Q: The target is QatB, a protein associated with the Qat anti-phage system, from Actinomycetes: MPSDDPADSSTDNAPDDPDRPRPQEAPPARFRDTRRSLTSYARNGDSRDLRRALSHYVRSGYGGTTTMTRRLGATAVTAGRLGTMFQSGRTPDGTSLRDAALANGSDANAVLDAIVDAASPADGTQDKEASRVSIRNALSDLLVRFPDADLFALTEAQRNYVIERYAAFDVYARFCLDLQKTVLDKAPDAVTGMRRLRYIREFISEQVSASFRRIRDEDAPPTTRSIAQLTRAALRETLAVFEEYTS

The starting nanobody, numbered sequentially along its chain, is: QVQLVESGGGSVQPGESLRLSCQASGRTILFFFMAWYRQAPGKQRELVARIGILGDTDYGDSAWGRFTISRDNTRNTVYLQMTSLNVEDTAVYYCNGLDFFFPPDDEDFEYWGRGTQVTVSS

The predicted pose of the binder on its target:
């Protein structure tokens, strides 16, 4: 049950018969309570409704913190791969990160795309493509935050930043794959719906960042925990906080 | 940096069909809401069709049952198949995209094409 992703839907072909219902109209039942709270949030912007929706999302949508943390295992693995690449200067295949990133020239977009390919190779699935978009945006965010950053010689603070942003964006991407339609359909208008989604992204991001800070503080002096293990712990803390909003 | 370019417009007779295309560049549309809007002379711009990231669609009243929106993320392209066209469908058709990843280097999340003219006349 927790591993149920909406796969490719039958929504590509709208029927010509006006009496025939459209195929994508049956949303997953496990998000019913989440959608109810999220609908209220989309309409009025009350952060209390968002907190309630996030609690239902973890609890009812994914079967609780432990189960949802397991569902995000690929996020933690990818964060580990990304962090190791920047720390070592080498791709997972052992080649130079600089050589791999510059293989198709020094155009900034081509460099970032090559780094995404090294960290999370495409496999044609929507979950993988969401993860790849999350990495790409985390890298762009790093360069906005640290305009002088050298992607081939990131500081520890810069590596921590990009890992935290990736993890946050991947949680947000999962939320969007599950629930963005509710926000956009139920908001008073499209611009308001986009503002609701932006706030959700920032809300998730702030909690992920706080969770990483707490986990790193508990890990002093440094342990043998890998970047993947630290990411998994931070995600678990984030989801536990969300789940407790309705305790 | 994101550009949306419409094509496929033209002049047709009532009852005929047209297929509009919107080619995106600069960024993948995977996490974009994509839409077609139209504006006839003297009228306000109106939604024709919208498609979400999971292929979920929504149609304006005038398009329902006659038009089909679809997306091909591998070609970074969105389509509007229009059938049973009538004179009231004459308008400039605009491609619209909403990037709900909110790119960090750009405060804008909404993008518009320049439009393509569709003319239906006998």
């Amino acid at each position: 049950m927790p591993s149920d992703d909406p796969a490719d839907s039958s929504t590509d072909n709208a029927p010509d018969d006006p009496d025939r219902p459209r195929p994508q109209e049956a949303p997953p039942a496990r998000f019913r309570d989440t959608r109810r709270s999220l609908t209220s949030y989309a309409r009025n912007g009350d952060s209390r409704d968002l907190r309630r929706a996030l609690s239902h999302y973890v609890r009812s949508g994914y079967g609780g913190t432990t189960t949802m943390t397991r569902r995000l295992g690929a996020t933690a693995v990818t964060a580990g791969r990304l962090g190791t690449m920047f720390q070592s200067g080498r791709t997972p295949d052992g080649t130079s990160l600089r050589d791999a990133a510059l293989a198709n020239g020094s155009d900034a977009n081509a460099v970032l795309d090559a780094i995404v390919d090294a960290a999370s190779p495409a496999d044609g699935t929507q979950d993988k493509e969401a993860s790849r978009v999350s990495i790409r945006n985390a890298l762009s965010d790093l360069l906005v935050r640290f305009p002088d950053a050298d992607l081939f010689a990131l500081t520890e603070a810069q590596r921590n930043y990009v890992i935290e942003r990736y993890a946050a964006f991947d949680v947000y991407a999962r939320f969007c794959l599950d629930l963005q339609k509710t926000v956009l359909d139920k908001a008073p208008d499209a611009v308001t719906g986009m503002r609701r989604l932006r706030y959700i992204r920032e809300f998730i991001s702030e909690q992920v960042s706080a969770s990483f800070r707490r986990i790193r503080d508990e890990d002093a002096p440094p342990t043998t925990r890998s970047i993947a293990q630290l990411t998994r712990a931070a995600l678990r803390e984030t989801l536990a906080v969300f789940e407790e909003y309705t305790s | 940096q994101v550009q949306l370019v419409e094509s496929g417009g033209g002049s047709v007779q009532p009852g005929e069909s047209l297929r509009l295309s919107c080619q995106a560049s600069g960024r993948t549309i995977l996490f974009f809401f994509m839409a077609w809007y139209r504006q006839a002379p003297g009228k306000q711009r109106e939604l024709v069709a919208r498609i979400g990231i999971l292929g979920d669609t929504d149609y304006g009243d005038s398009a329902w049952g006659r038009f089909t929106i679809s997306r091909d993320n591998t070609r970074n392209t969105v389509y509007l198949q229009m059938t049973s066209l009538n004179v009231e469908d004459t308008a400039v058709y605009y491609c619209n995209g909403l990037d709900f990843f909110f790119p960090p280097d750009d405060e804008d999340f909404e993008y518009w094409g320049r439009g393509t003219q569709v003319t239906v006349s006998s």

A: All structures and effects described here come from a computational model and have not been verified by measurement.

Q: What is the expected binding outcome of F101M with P103S, in the binder's CDR3?

A: Probably improved binding, so this mutant becomes the current lead. F101 lies against the target's V133, S134, N137, F169, Y172 and A173. The slimmer methionine retains only V133 and A173 as packing partners, but its backbone keeps a hydrogen bond to R201 and adds one to N137. Position 103 grazes N137 either way, while the binder's F102 gains the target's Y172. The loop may settle better, though neither mutation can be credited alone.

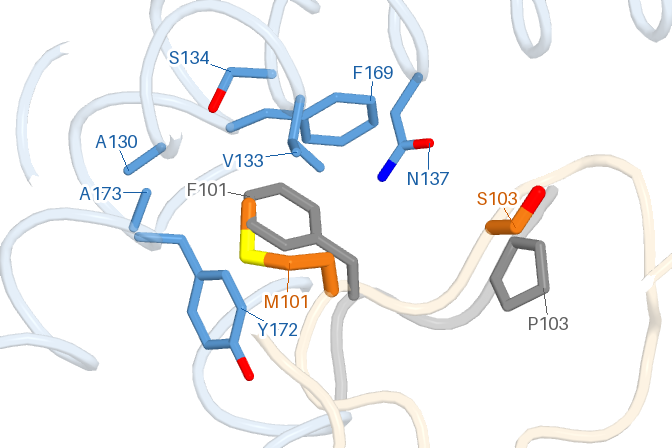
F101M and P103S near the target's V133, N137 and A173, with old side chains gray, new ones orange and target residues blue. The close-ups each come from a single predicted structure, whose polar contacts are dashed; some don't hold up in repeat predictions, and the text doesn't count them.

Q: Do L54V in CDR2 and D108P in CDR3 strengthen or weaken the complex?

A: They are predicted to weaken it greatly, leaving no reliable pose. The binder's L54 only brushes the target's Q126, and D108 only brushes R198, so lost contacts explain little. Proline may distort CDR3 by restricting its backbone.

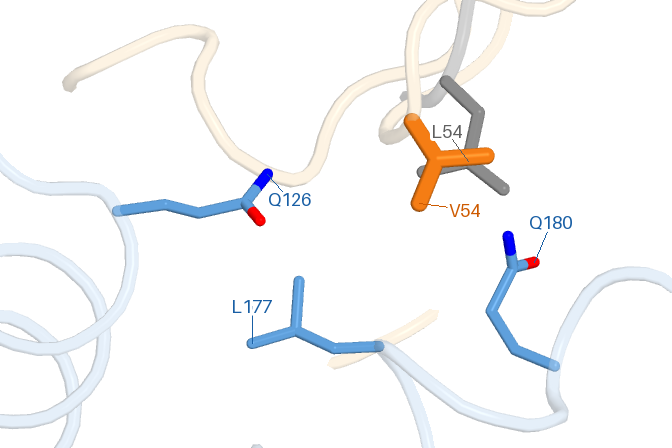
L54V beside the target's Q126, L177 and Q180.

Q: How does a mutant with F31L in CDR1 and F102G bind compared with the current lead?

A: Far more weakly, the model suggests, and it cannot be placed with confidence. The binder's F31 covers the target's Q126, E129, A130 and V133. F102 rests on Y172, M194, L197, R198 and R201. Removing both rings probably sacrifices much buried surface.

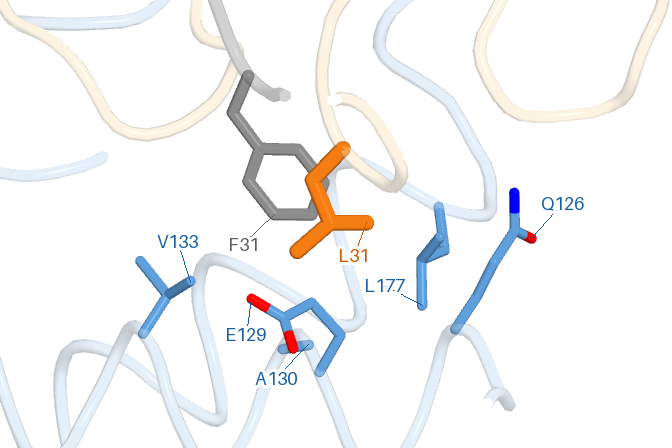
F31L with the target's Q126, E129, A130 and V133.

Q: What is expected from L54K with F109L in CDR3?

A: Probably much diminished binding, with a shifted pose. The lysine hydrogen-bonds to the target's Q126 and leans on L177, where leucine made little contact. At binder position 109, however, phenylalanine reaches the target's M194 and R198, and leucine only M194. The smaller side chain or the new positive charge could be responsible.

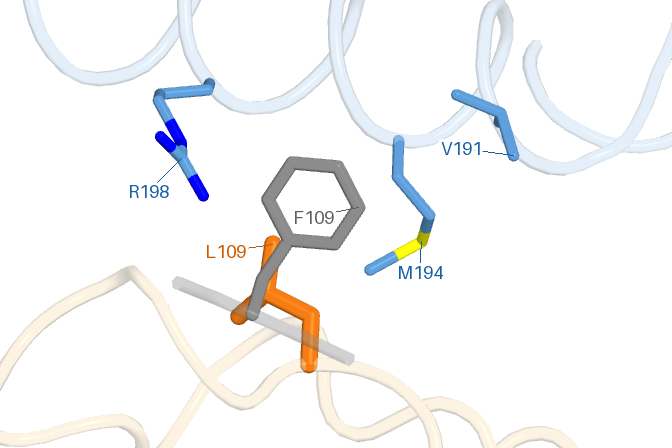
F109L near the target's V191, M194 and R198.

Q: Do D56E in CDR2 and F102W strengthen or weaken the complex?

A: They weaken it sharply in the prediction. The binder's D56 forms a salt bridge with the target's K181, whereas the longer glutamate merely rests against it. Tryptophan keeps the target's M194, R198 and R201 but loses Y172 and L197, and the backbone of binder M101 lets go of R201. The larger ring may be too bulky to seat fully.

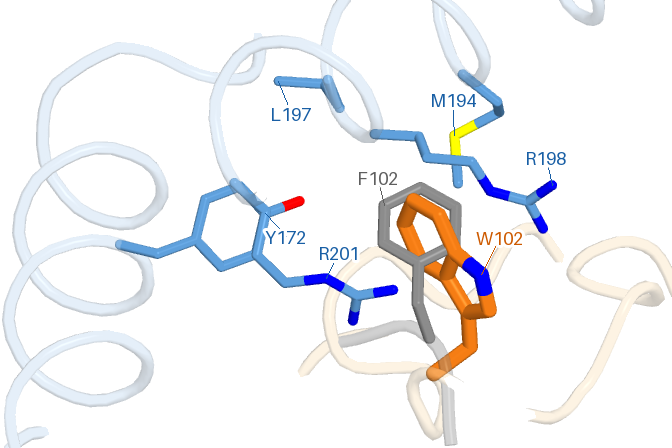
F102W among the target's Y172, M194, L197, R198 and R201.

Q: How does the F100Y, F109H mutant compare with the current lead?

A: It is expected to bind far more weakly, and no dependable pose emerges. The binder's F100, in CDR3, nestles against the target's Q180, L184, M194 and L197, and F109 shares M194. Both mutations bring polar groups to a largely hydrophobic patch, where shedding water may be costly.

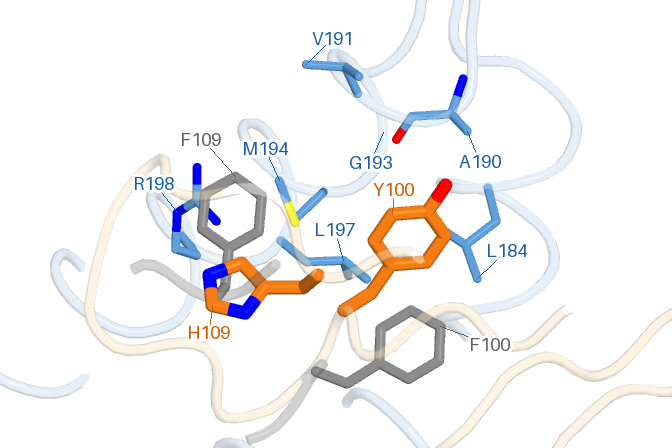
F100Y and F109H near the target's L184, M194, L197 and R198.

Q: What is the likely outcome of L54G with F100P?

A: A large predicted loss of binding, with the binder's placement uncertain. Glycine gives up only the light touch on the target's Q126. Proline seems the likelier cause: it removes the F100 ring and cannot donate a backbone hydrogen bond, at a position whose backbone bonds to the target's Y172.

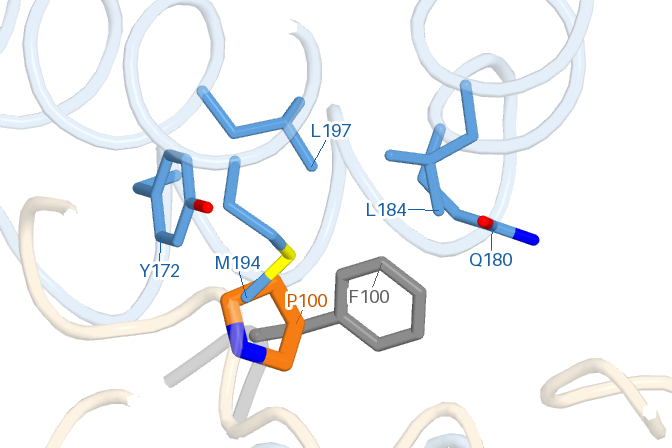
F100P, overlaid on the earlier design's pose, with the target's Y172, Q180, M194 and L197.

Q: Do F102G and S103G strengthen or weaken the complex?

A: The model has them weakening it severely. Binder position 102 loses all its packing and its backbone bond to the target's R201, bonding to N137 instead. Position 103 goes from skimming N137 to skimming R201. A new backbone bond from binder D106 to target R198 apparently cannot replace the ring, and adjacent glycines may also loosen the loop.

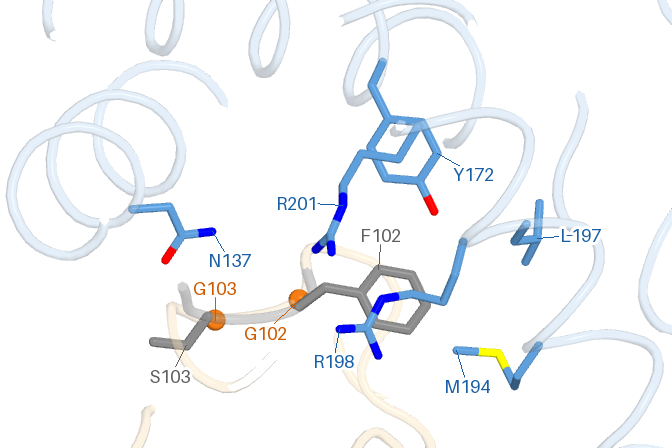
F102G and S103G with the target's N137, Y172, L197 and R201.

Q: How does the D56E, D108Q mutant bind relative to the current lead?

A: More weakly, by prediction, though the drop is less severe than the earlier ones. E56 gains a hydrogen bond to the target's Q180 but again lacks the salt bridge to K181. Q108 loses the aspartate's faint contact with the target's R198. Aspartate's shorter reach may suit K181 better. Since this mutant shares D56E, F102W probably contributed to that earlier, larger loss.

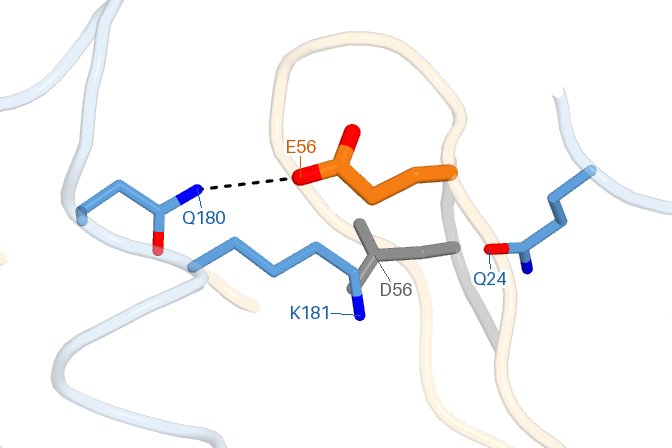
D56E beside the target's Q180 and K181.

Q: What binding outcome is expected for M101F with S103G?

A: Probably much poorer binding, and the pose moves. The restored phenylalanine regains the target's S134, N137, F169 and Y172 but drops the backbone bond to N137, and binder F102 loses Y172. G103 just brushes the target's D141 and R201, in place of N137. This reverses the first mutant's contact pattern, suggesting that the rings at 101 and 102 compete for Y172, although the glycine may also contribute.

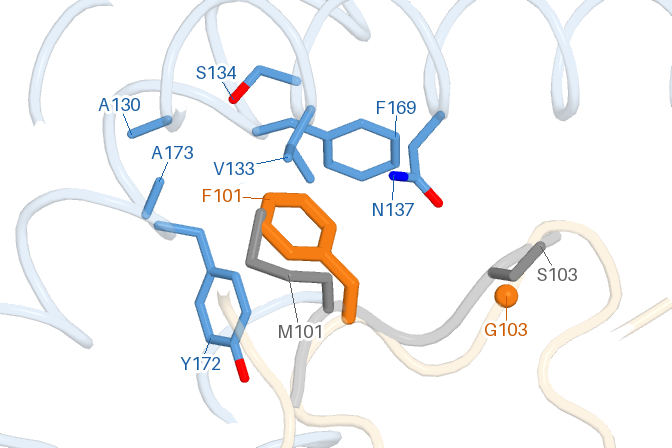
M101F and S103G near the target's V133, N137, F169 and Y172.

Q: Do L30E in CDR1 and D56F strengthen or weaken the complex?

A: They are computed to weaken it greatly, with no trustworthy pose. The binder's L30 lies on the target's E129, so glutamate there would plausibly be repelled. Phenylalanine at 56 cannot form the salt bridge with the target's K181.

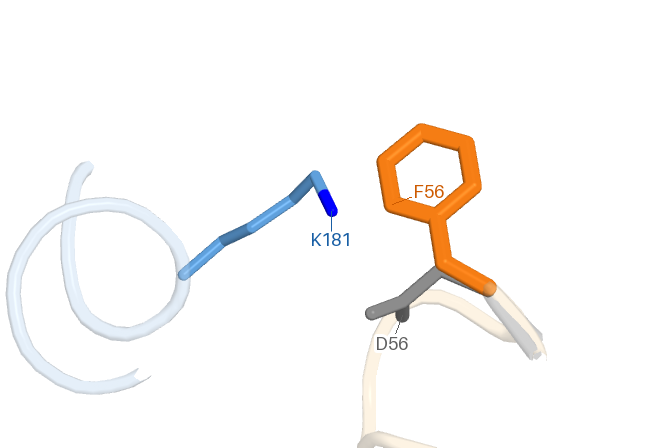
D56F, overlaid on the earlier design's pose, beside the target's K181.

Q: How does a mutant with T28Q in CDR1 and F102Y compare with the current lead?

A: Its modelled binding is far weaker, in a displaced pose. Q28 loses threonine's marginal contact with the target's V133. Tyrosine gives up the packing and backbone bond of F102 and only grazes the target's R201, perhaps because its hydroxyl does not fit. A salt bridge appears between binder R50 and target D185, but seems not to compensate.

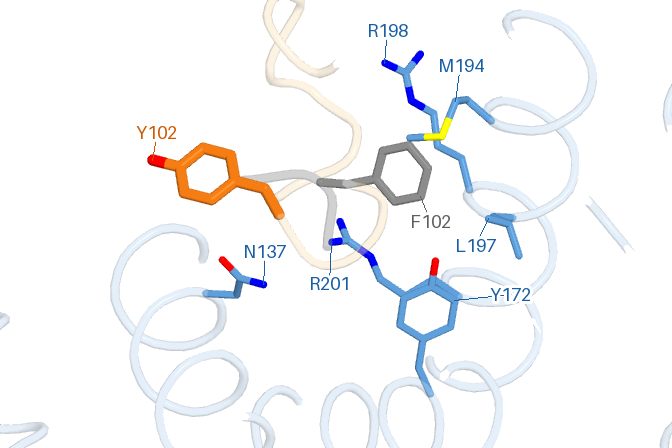
F102Y with the target's Y172, M194, L197 and R201.

Q: What is expected of L98W with M101N, both in CDR3?

A: Probably greatly diminished binding, without a convincing pose. The binder's L98 sits on the target's M194, where tryptophan may crowd the neighboring rings. Asparagine is shorter and more polar than methionine, and likely a poor match for the target's V133 and A173.

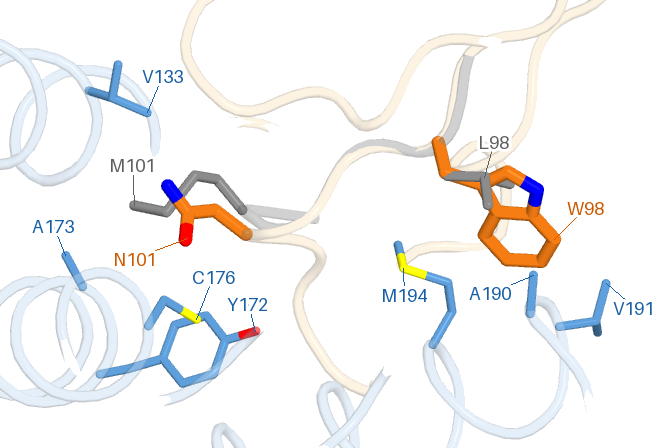
M101N and L98W, overlaid on the earlier design's pose, near the target's V133, A173 and M194.

Q: Do L54D and D105S, the latter in CDR3, strengthen or weaken the complex?

A: They are predicted to strengthen it, and this mutant becomes the current lead. Both positions are peripheral: D54 lightly touches the target's Q180 as well as Q126, and S105 still brushes V144 but no longer S140. Elsewhere, binder F102 gains a backbone bond to target N137, and F100 trades L184 for C176. The benefit may be indirect, since the mutated residues' own contacts do not explain it.

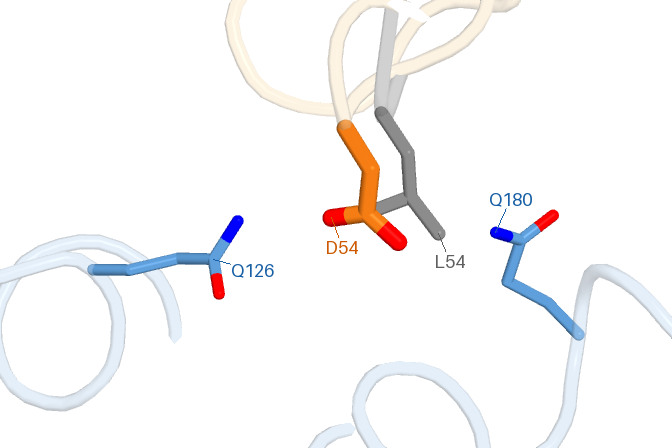
L54D beside the target's Q126 and Q180.

Q: Which design is best overall?

A: The one carrying L54D, F101M, P103S and D105S. It has a confidently modelled interface and is predicted to bind far better than the start: QVQLVESGGGSVQPGESLRLSCQASGRTILFFFMAWYRQAPGKQRELVARIGIDGDTDYGDSAWGRFTISRDNTRNTVYLQMTSLNVEDTAVYYCNGLDFMFSPSDEDFEYWGRGTQVTVSS

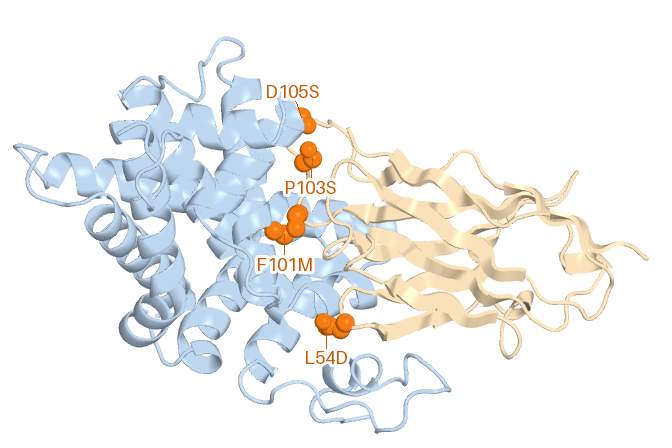
The final complex, with the target pale blue, the binder pale orange and side chains that differ from the start as orange spheres.

Q: What does this target want from a binder?

A: The predictions favor a hydrophobic CDR3 against the target's helices. Phenylalanines at binder positions 100, 102 and 109, with L98, gather around the target's M194 and nearby L197 and R198. Flexible methionine at 101 covers V133 and A173, while the loop's backbone bonds to N137, Y172 and R201, and P104 rests on N137, S140 and D141.

Outside CDR3, the favored design keeps binder L30 and F31 on the target's surface around E129, R27 hydrogen-bonded to N137, and D56 paired with K181. Small polar residues are accepted at binder positions 54, 103 and 105.

The predictions disfavor shrinking, enlarging or adding polarity to the core phenylalanines, introducing glycine or proline into CDR3, placing an acid opposite the target's E129, and replacing the binder's D56. Because every mutant combines two mutations, these preferences for individual positions remain inferences.